# Editing a minibinder against a Streptomyces RidA family protein

The target is a RidA family protein from Streptomyces.

Target sequence: MSDAVRRVQSGSPWEEVFGFARAVAAGDRVVVGGTTSFKGTVLYGEGDPYEQTRVAIDSALAAIAEFGLGPESVIVTRLILTHARDVDAAGRAHQEVFGSVRPVMTLSVVSGFVDPRILVEVELEAYRGESA

Starting binder sequence: MRRLSLTIRVPWDEDDEEYALDEIKKRLKEFAKKHGIPDKLVEKMWKSIKEEIEEVLEMEDEDEDITMHFSFPFWKDGQLYLLPVTIEIEYEQ

In silico complex, binder last:
């Protein structure tokens, strides 16, 4: 197992513009930064907070899959919304993916994102652990 | 940050499969010239738009309208810009 810090880009132009990676792995820890339903330059789920959450979660999981980790390795999720009315939709999407994993979770409602069509942003952290 | 906005709505031409893409490219370039967006950035935007539209057009159901939502952040003269682009390709009823 490599102990080098490794980085994954996801094709978002923001990663070039601001100089960041989608995910970083250091030792047993993988951190995924704010992920939306943009795949590259294309927004998926316009006006649909459930779809935006599912796409964002799937994209964040794809990023940790680059390091050989799946949903079972996720220990923290953060759901960041722009409207309180979208909590049920985002929560349903999260429960469908993580209901049997049960990471710690924070959900917050913020005033907005740089693109106002973004309804949901997801962060997560995964940890490579062995069963006792 | 400076915000721009571009919506391009074009019909699908059953007799000229290149019509919609050619028209979208033309309108993107006209918009870019009007706003002083460098050609290198415009070509990157066009490449992204073209690739995504071609992927959708490979679907078997060509009789449905296509709506796609893009976003292009970029630096110009030390200022951050955000350009959302909405593309609508409509089949005639």
């Amino acid at each position: 197992m490599s102990d080098a810090v490794r980085r994954v880009q996801s094709g978002s132009p923001w990663e070039e513009v601001f100089g960041f990676a989608r995910a970083v792995a250091a030792g047993d820890r993988v951190v995924v930064g704010g992920t939306t339903s943009f795949k590259g330059t294309v927004l998926y789920g316009e006006g649909d907070p459930y779809e935006q959450t599912r796409v964002a979660i799937d994209s964040a999981l794809a990023a940790i899959a680059e390091f050989g980790l799946g949903p079972e390795s996720v220990i923290v999720t953060r759901l960041i919304l722009t409207h309180a009315r979208d909590v049920d939709a985002a929560g349903r999407a999260h429960q469908e993916v993580f209901g049997s994993v049960r990471p710690v979770m924070t959900l917050s409602v913020v005033s907005g994102f740089v693109d106002p069509r973004i309804l949901v942003e997801v962060e997560l952290e995964a940890y490579r652990g062995e069963s006792a | 940050m400076r915000r721009l906005s571009l919506t391009i709505r074009v019909p699908w031409d059953e007799d000229d499969e290149e019509y919609a893409l050619d028209e979208i490219k033309k309108r993107l370039k006209e918009f870019a010239k009007k706003h002083g967006i460098p050609d290198k950035l415009v070509e990157k935007m066009w490449k992204s738009i073209k690739e995504e539209i071609e992927e959708v057009l490979e679907m078997e159901d060509e009789d449905e309208d296509i709506t796609m939502h893009f976003s292009f952040p970029f630096w110009k003269d030390g200022q951050l810009y955000l350009l959302p682009v909405t593309i609508e390709i409509e089949y005639e009823q």

All structures and outcomes described here are computed predictions, not laboratory measurements.

## Round 1: H to Y at position 69

Binder H69, in strand 2, forms a backbone-to-backbone hydrogen bond with target L43 and rests against L43 and E46. The tyrosine variant is predicted to bind more tightly than the starting design and becomes the parent sequence, on which further edits are made. Y69 keeps the same contacts, so the gain may come from a larger ring covering them better.

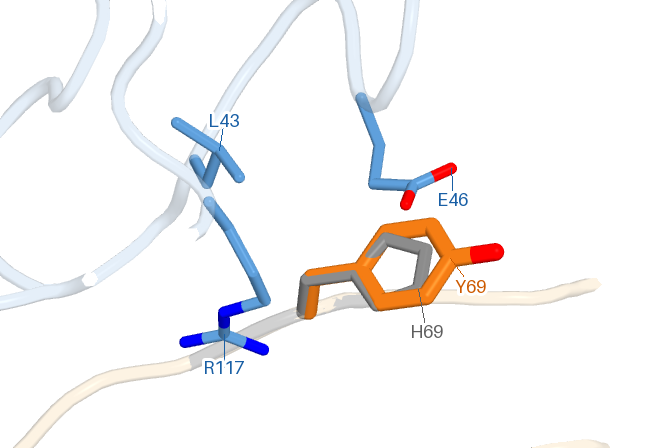
H to Y at position 69 beside target L43, E46 and R117, with the old side chain gray, the new one orange and target residues blue. In every panel, a dashed line is a polar contact in that particular model; a bond that most other predictions lack is treated as absent in the text.

## Round 2: R to L at position 3, M to E at position 59

Binder R3, in strand 1, hydrogen-bonds to the backbone of target V114, while M59, in helix 2, makes no lasting target contact. With both edits in place, the binder is predicted to outbind the parent sequence, and both are carried forward. L3 lies against target P116, and E59 stays off the interface. Leucine plausibly suits the nonpolar proline ring, although the two edits cannot be separated.

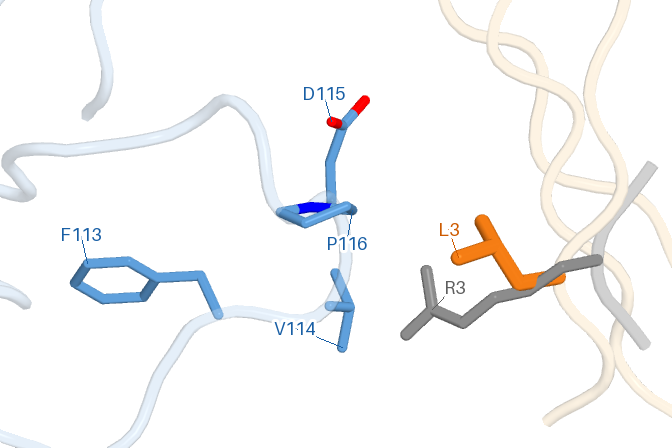
R to L at position 3, with target F113, V114, D115 and P116.

## Round 3: E to D at position 52, S to L at position 71

Binder E52, in helix 2, touches target V42 and hydrogen-bonds to Y44. Binder S71, in strand 2, contacts target F38, pairs with the T41 backbone and hydrogen-bonds to D115. The variant's predicted grip loosens sharply, and the edits are dropped. No reliable complex emerges, leaving the responsibility of each edit unclear.

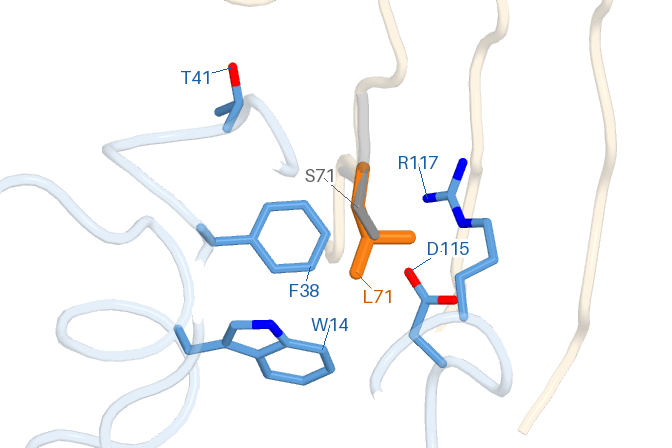
S to L at position 71, with target W14, F38, T41, D115 and R117.

## Round 4: S to L at position 71

This round replaces only binder S71, whose hydroxyl bonds to target D115. Predicted affinity slips, and serine is retained. L71 keeps the T41 backbone bond and touches target W14, F38 and D115, but the hydrogen bond to D115 disappears, as does binder L82's contact with it. The extra nonpolar contact probably cannot repay depriving a carboxylate of its partner.

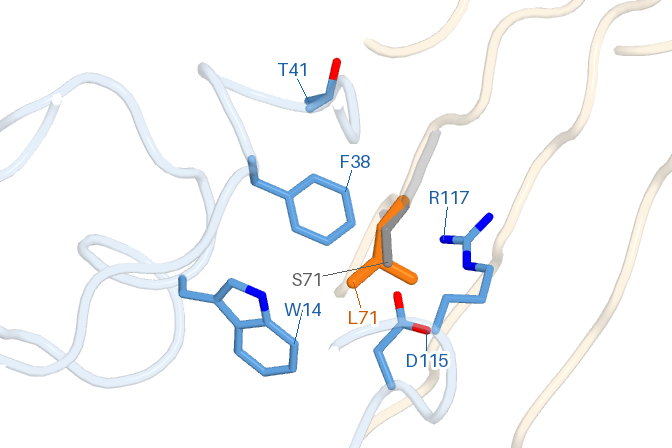
S to L at position 71, near target W14, F38, T41, D115 and R117.

## Round 5: F to V at position 70, S to L at position 71

Binder F70, in strand 2, leans on target V42 and bonds through its backbone to R117, while S71 bonds to D115. Carrying both edits, the binder is greatly impaired in predicted binding, and the parent sequence stands. V70 keeps the R117 bond but touches T41 instead of V42. L71 again loses the D115 bond, and binder L82 shifts from target D115 to V114. Valine seems to compound the cost of leucine, at least in this setting.

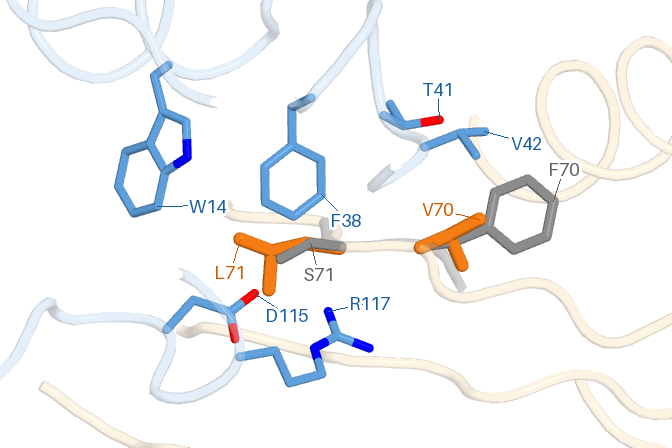
F to V at position 70 and S to L at position 71, with target W14, F38, T41, V42, D115 and R117.

## Round 6: L to M at position 3, F to Y at position 70, S to T at position 71

Binder L3 meets target P116, F70 meets V42, and S71 bonds to D115. Computed binding is strongly diminished by these edits, which are discarded. The binder has no dependable placement. Threonine keeps a hydroxyl, but its extra methyl may crowd the site, and the other edits could equally be responsible.

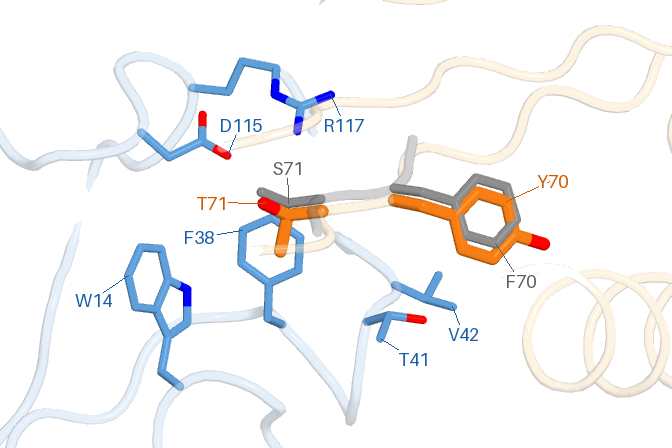
F to Y at position 70 and S to T at position 71, with target W14, F38, T41, V42, D115 and R117.

## Round 7: L to R at position 3, P to S at position 73, L to N at position 80

Binder L3 touches target P116. Binder P73, in strand 2, sits against target P13, W14 and V17, and L80, in strand 3, against W14 and F18. This variant is expected to bind far less tightly than the parent sequence and is set aside. Its position on the target is unresolved. Polar side chains would be poor partners for this hydrophobic helical patch, though none of the edits is tested alone.

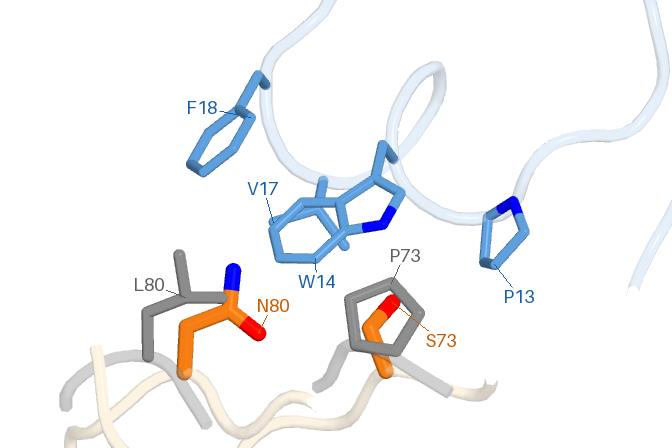
P to S at position 73 and L to N at position 80, with target P13, W14, V17 and F18.

## Round 8: L to K at position 3, T to I at position 86

Binder L3 lies against target P116, and T86, in strand 3, only grazes R117. With these edits, the modelled binder falls far short of the parent sequence, which is kept. K3 merely brushes target V114 and P116, while I86 remains marginal. Losing the nonpolar contact at position 3 is a plausible cause, but isoleucine may contribute.

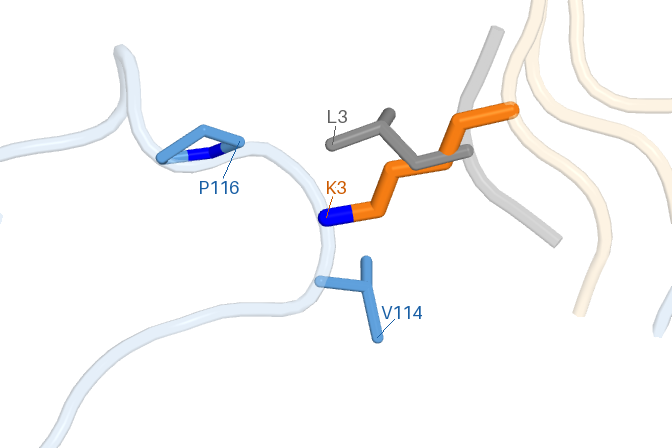
L to K at position 3, with target V114 and P116.

## Round 9: E to D at position 52

Binder E52 touches target V42 and hydrogen-bonds to Y44. The aspartate variant's predicted grip neither tightens nor loosens appreciably, and the parent sequence stays. The shorter D52 keeps V42 but loses Y44, suggesting that this hydrogen bond contributes little.

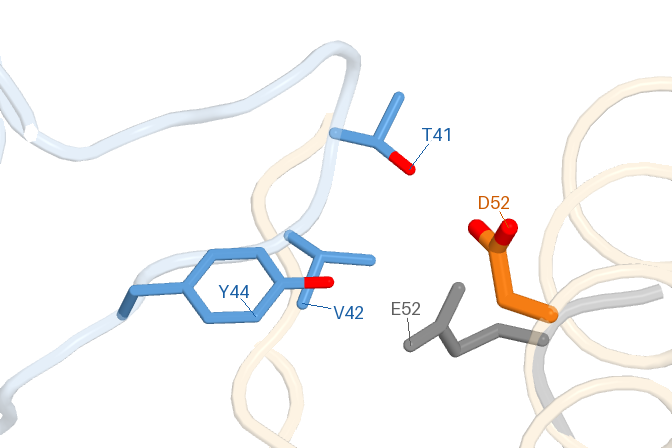
E to D at position 52, with target T41, V42 and Y44.

## Round 10: P to R at position 84

Binder P84, in strand 3, has only glancing contact with target D115 and R117. Where arginine replaces it, predicted affinity drops, and the edit is not kept. R84 lies against target R117, so repulsion between the positive charges may impose a cost in this setting.

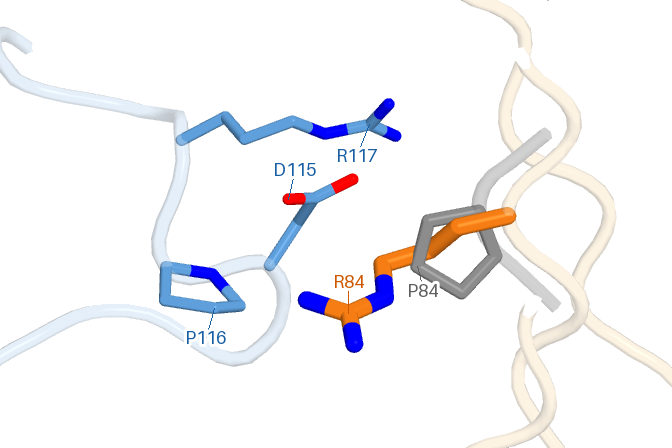
P to R at position 84, with target D115, P116 and R117.

## Round 11: F to I at position 72

Binder F72, in strand 2, rests against target T41. Carrying isoleucine, the binder is severely impaired in computed binding, so phenylalanine stays. I72 still touches T41, and the contacts do not explain the loss. The broad aromatic ring may fill this space or support the binder's fold better.

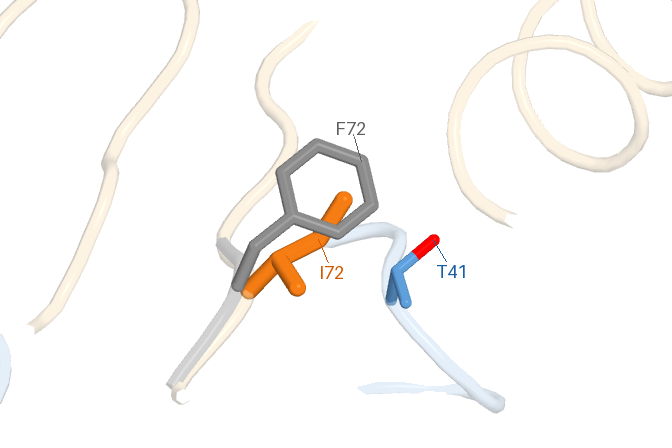
F to I at position 72, with target T41.

## Round 12: F to Y at position 70, S to V at position 71

Binder F70 contacts target V42 and R117, and S71 contacts F38, T41 and D115. Predicted binding is greatly reduced by the pair, and neither edit is adopted. No trustworthy arrangement is found. Valine lacks a hydroxyl for D115, a likely handicap, although tyrosine may share the blame.

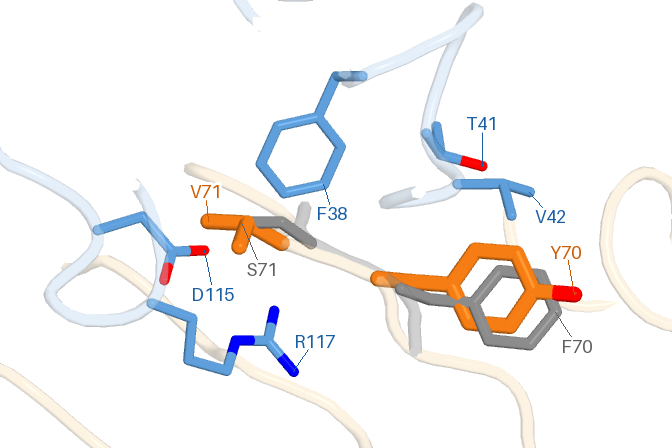
F to Y at position 70 and S to V at position 71, laid onto the earlier design's pose, with target F38, T41, V42, D115 and R117.

## Round 13: E to D at position 52, F to V at position 70, P to R at position 84

Binder E52 contacts target V42 and Y44, F70 contacts V42 and R117, and P84 skims D115 and R117. This variant is predicted to bind far more tightly than the parent sequence and replaces it.

D52 now touches target G40 and V42 and hydrogen-bonds to both the backbone and side chain of T41. V70 meets T41 and keeps its backbone bond to R117, while R84 remains near the like charge of R117. Elsewhere in helix 2, binder K44 gains a salt bridge with target E16, I49 reaches T41, and V56 reaches Y44.

The smaller side chains at 52 and 70 may let the helix settle closer to the target loop. The gain belongs to the combination, since in the predictions D52 alone is neutral, R84 alone is harmful, and V70 fares badly alongside L71.

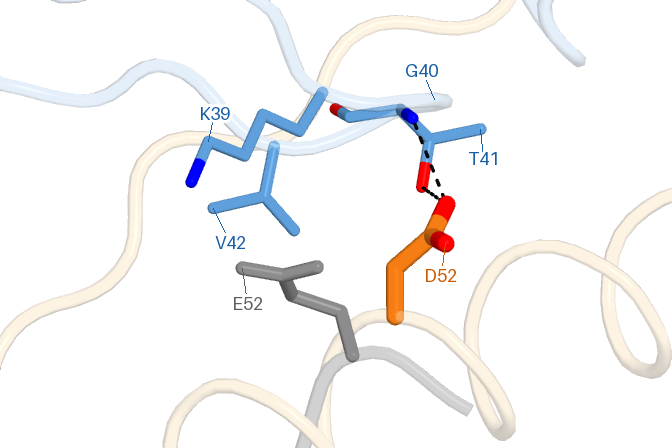
E to D at position 52, with the old binder laid onto the new pose, beside target K39, G40, T41 and V42.

## Round 14: S to T at position 71, F to Y at position 74, L to W at position 80

Binder S71 now hydrogen-bonds to target D115 and R117. Binder F74, in strand 2, grazes target V17, and L80 touches F18. With these edits, the binder is expected to underperform the parent sequence by a wide margin, and they are abandoned. The complex cannot be modelled with confidence. All three side chains grow, so crowding is a possible cause.

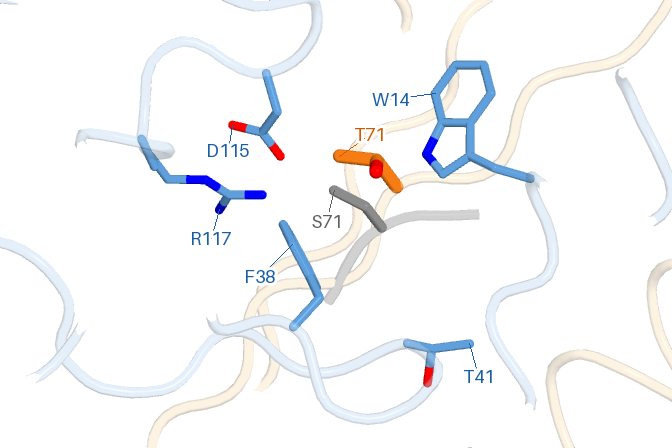
S to T at position 71, laid onto the earlier design's pose, with target W14, F38, T41, D115 and R117.

## Round 15: I to V at position 53, D to P at position 63, S to L at position 71

Binder I53, in helix 2, brushes target V42, loop residue D63 is off the interface, and S71 bonds to D115 and R117. The variant's predicted grip loosens, and the parent sequence remains. Neither V53 nor P63 holds a target contact. L71 touches W14, F38 and D115 but forfeits serine's side-chain bonds, while binder Y69 loses its packing with L43 and V70 its bond to R117. Given round 4, leucine is the likeliest cause.

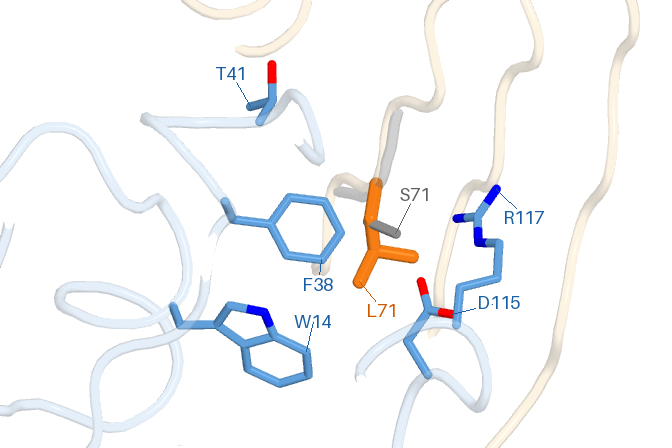
S to L at position 71, beside target W14, F38, T41, D115 and R117.

## Round 16: L to I at position 4

Binder L4, in strand 1, makes no persistent target contact. With isoleucine there, computed affinity falls steeply, and leucine is kept. I4 is also off the interface, yet binder S71 loses its bond to target R117. The altered branching may disturb the binder's own packing, an indirect effect that the contacts cannot confirm.

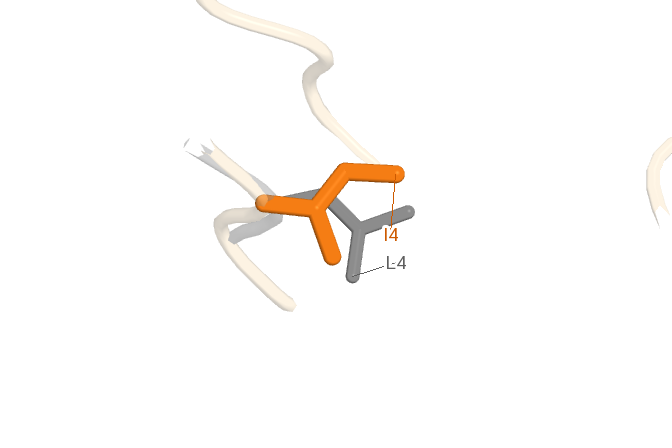
L to I at position 4, with no target residue close enough to be drawn.

## Round 17: S to E at position 71, L to F at position 82

Binder S71 bonds to target D115 and R117, and L82, in strand 3, lies against W14. Carrying both edits, the binder is much weaker in predicted binding, and neither is retained. No credible binding mode results. Glutamate could repel D115 and phenylalanine could crowd W14, but their effects are not separable.

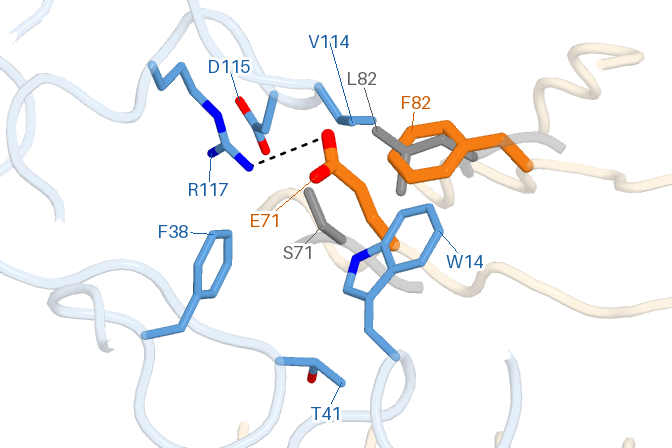
S to E at position 71 and L to F at position 82, with target W14, F38, T41, V114, D115 and R117.

## The final design and the target's preferences

The best design comes from round 13 and carries L3, D52, E59, Y69, V70 and R84. It is predicted to bind far better than the starting design, through a confidently modelled interface.

Final binder sequence: MRLLSLTIRVPWDEDDEEYALDEIKKRLKEFAKKHGIPDKLVEKMWKSIKEDIEEVLEEEDEDEDITMYVSFPFWKDGQLYLLRVTIEIEYEQ

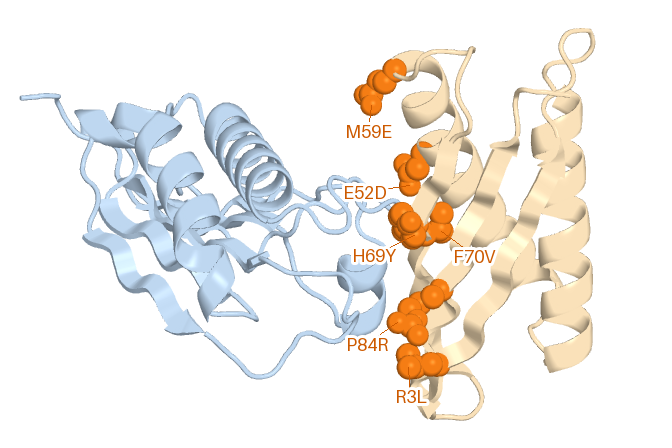
The whole final complex, with the target pale blue, the binder pale orange and side chains that differ from the start as orange spheres.

The predictions favor a binder strand that pairs with the backbone of target T41 and L43, with tyrosine at binder position 69, serine at 71 and phenylalanine at 72. Serine offers a small hydrogen-bonding group to target D115 and R117, and every variant replacing it fares worse, although only leucine is tested alone. Binder P73, W75, L80 and L82 supply nonpolar cover for target P13, W14, V17 and F18.

They also favor the short D52 and compact V70 against the target loop from G40 to V42, a benefit seen only together with R84. Leucine at position 3 appears preferable to a positive side chain, though its P116 contact is not evident in the final model. The edits to avoid are larger residues at 71, polar residues over the hydrophobic patch, arginine at 84 on its own, and isoleucine at 72 or even at 4, away from the interface.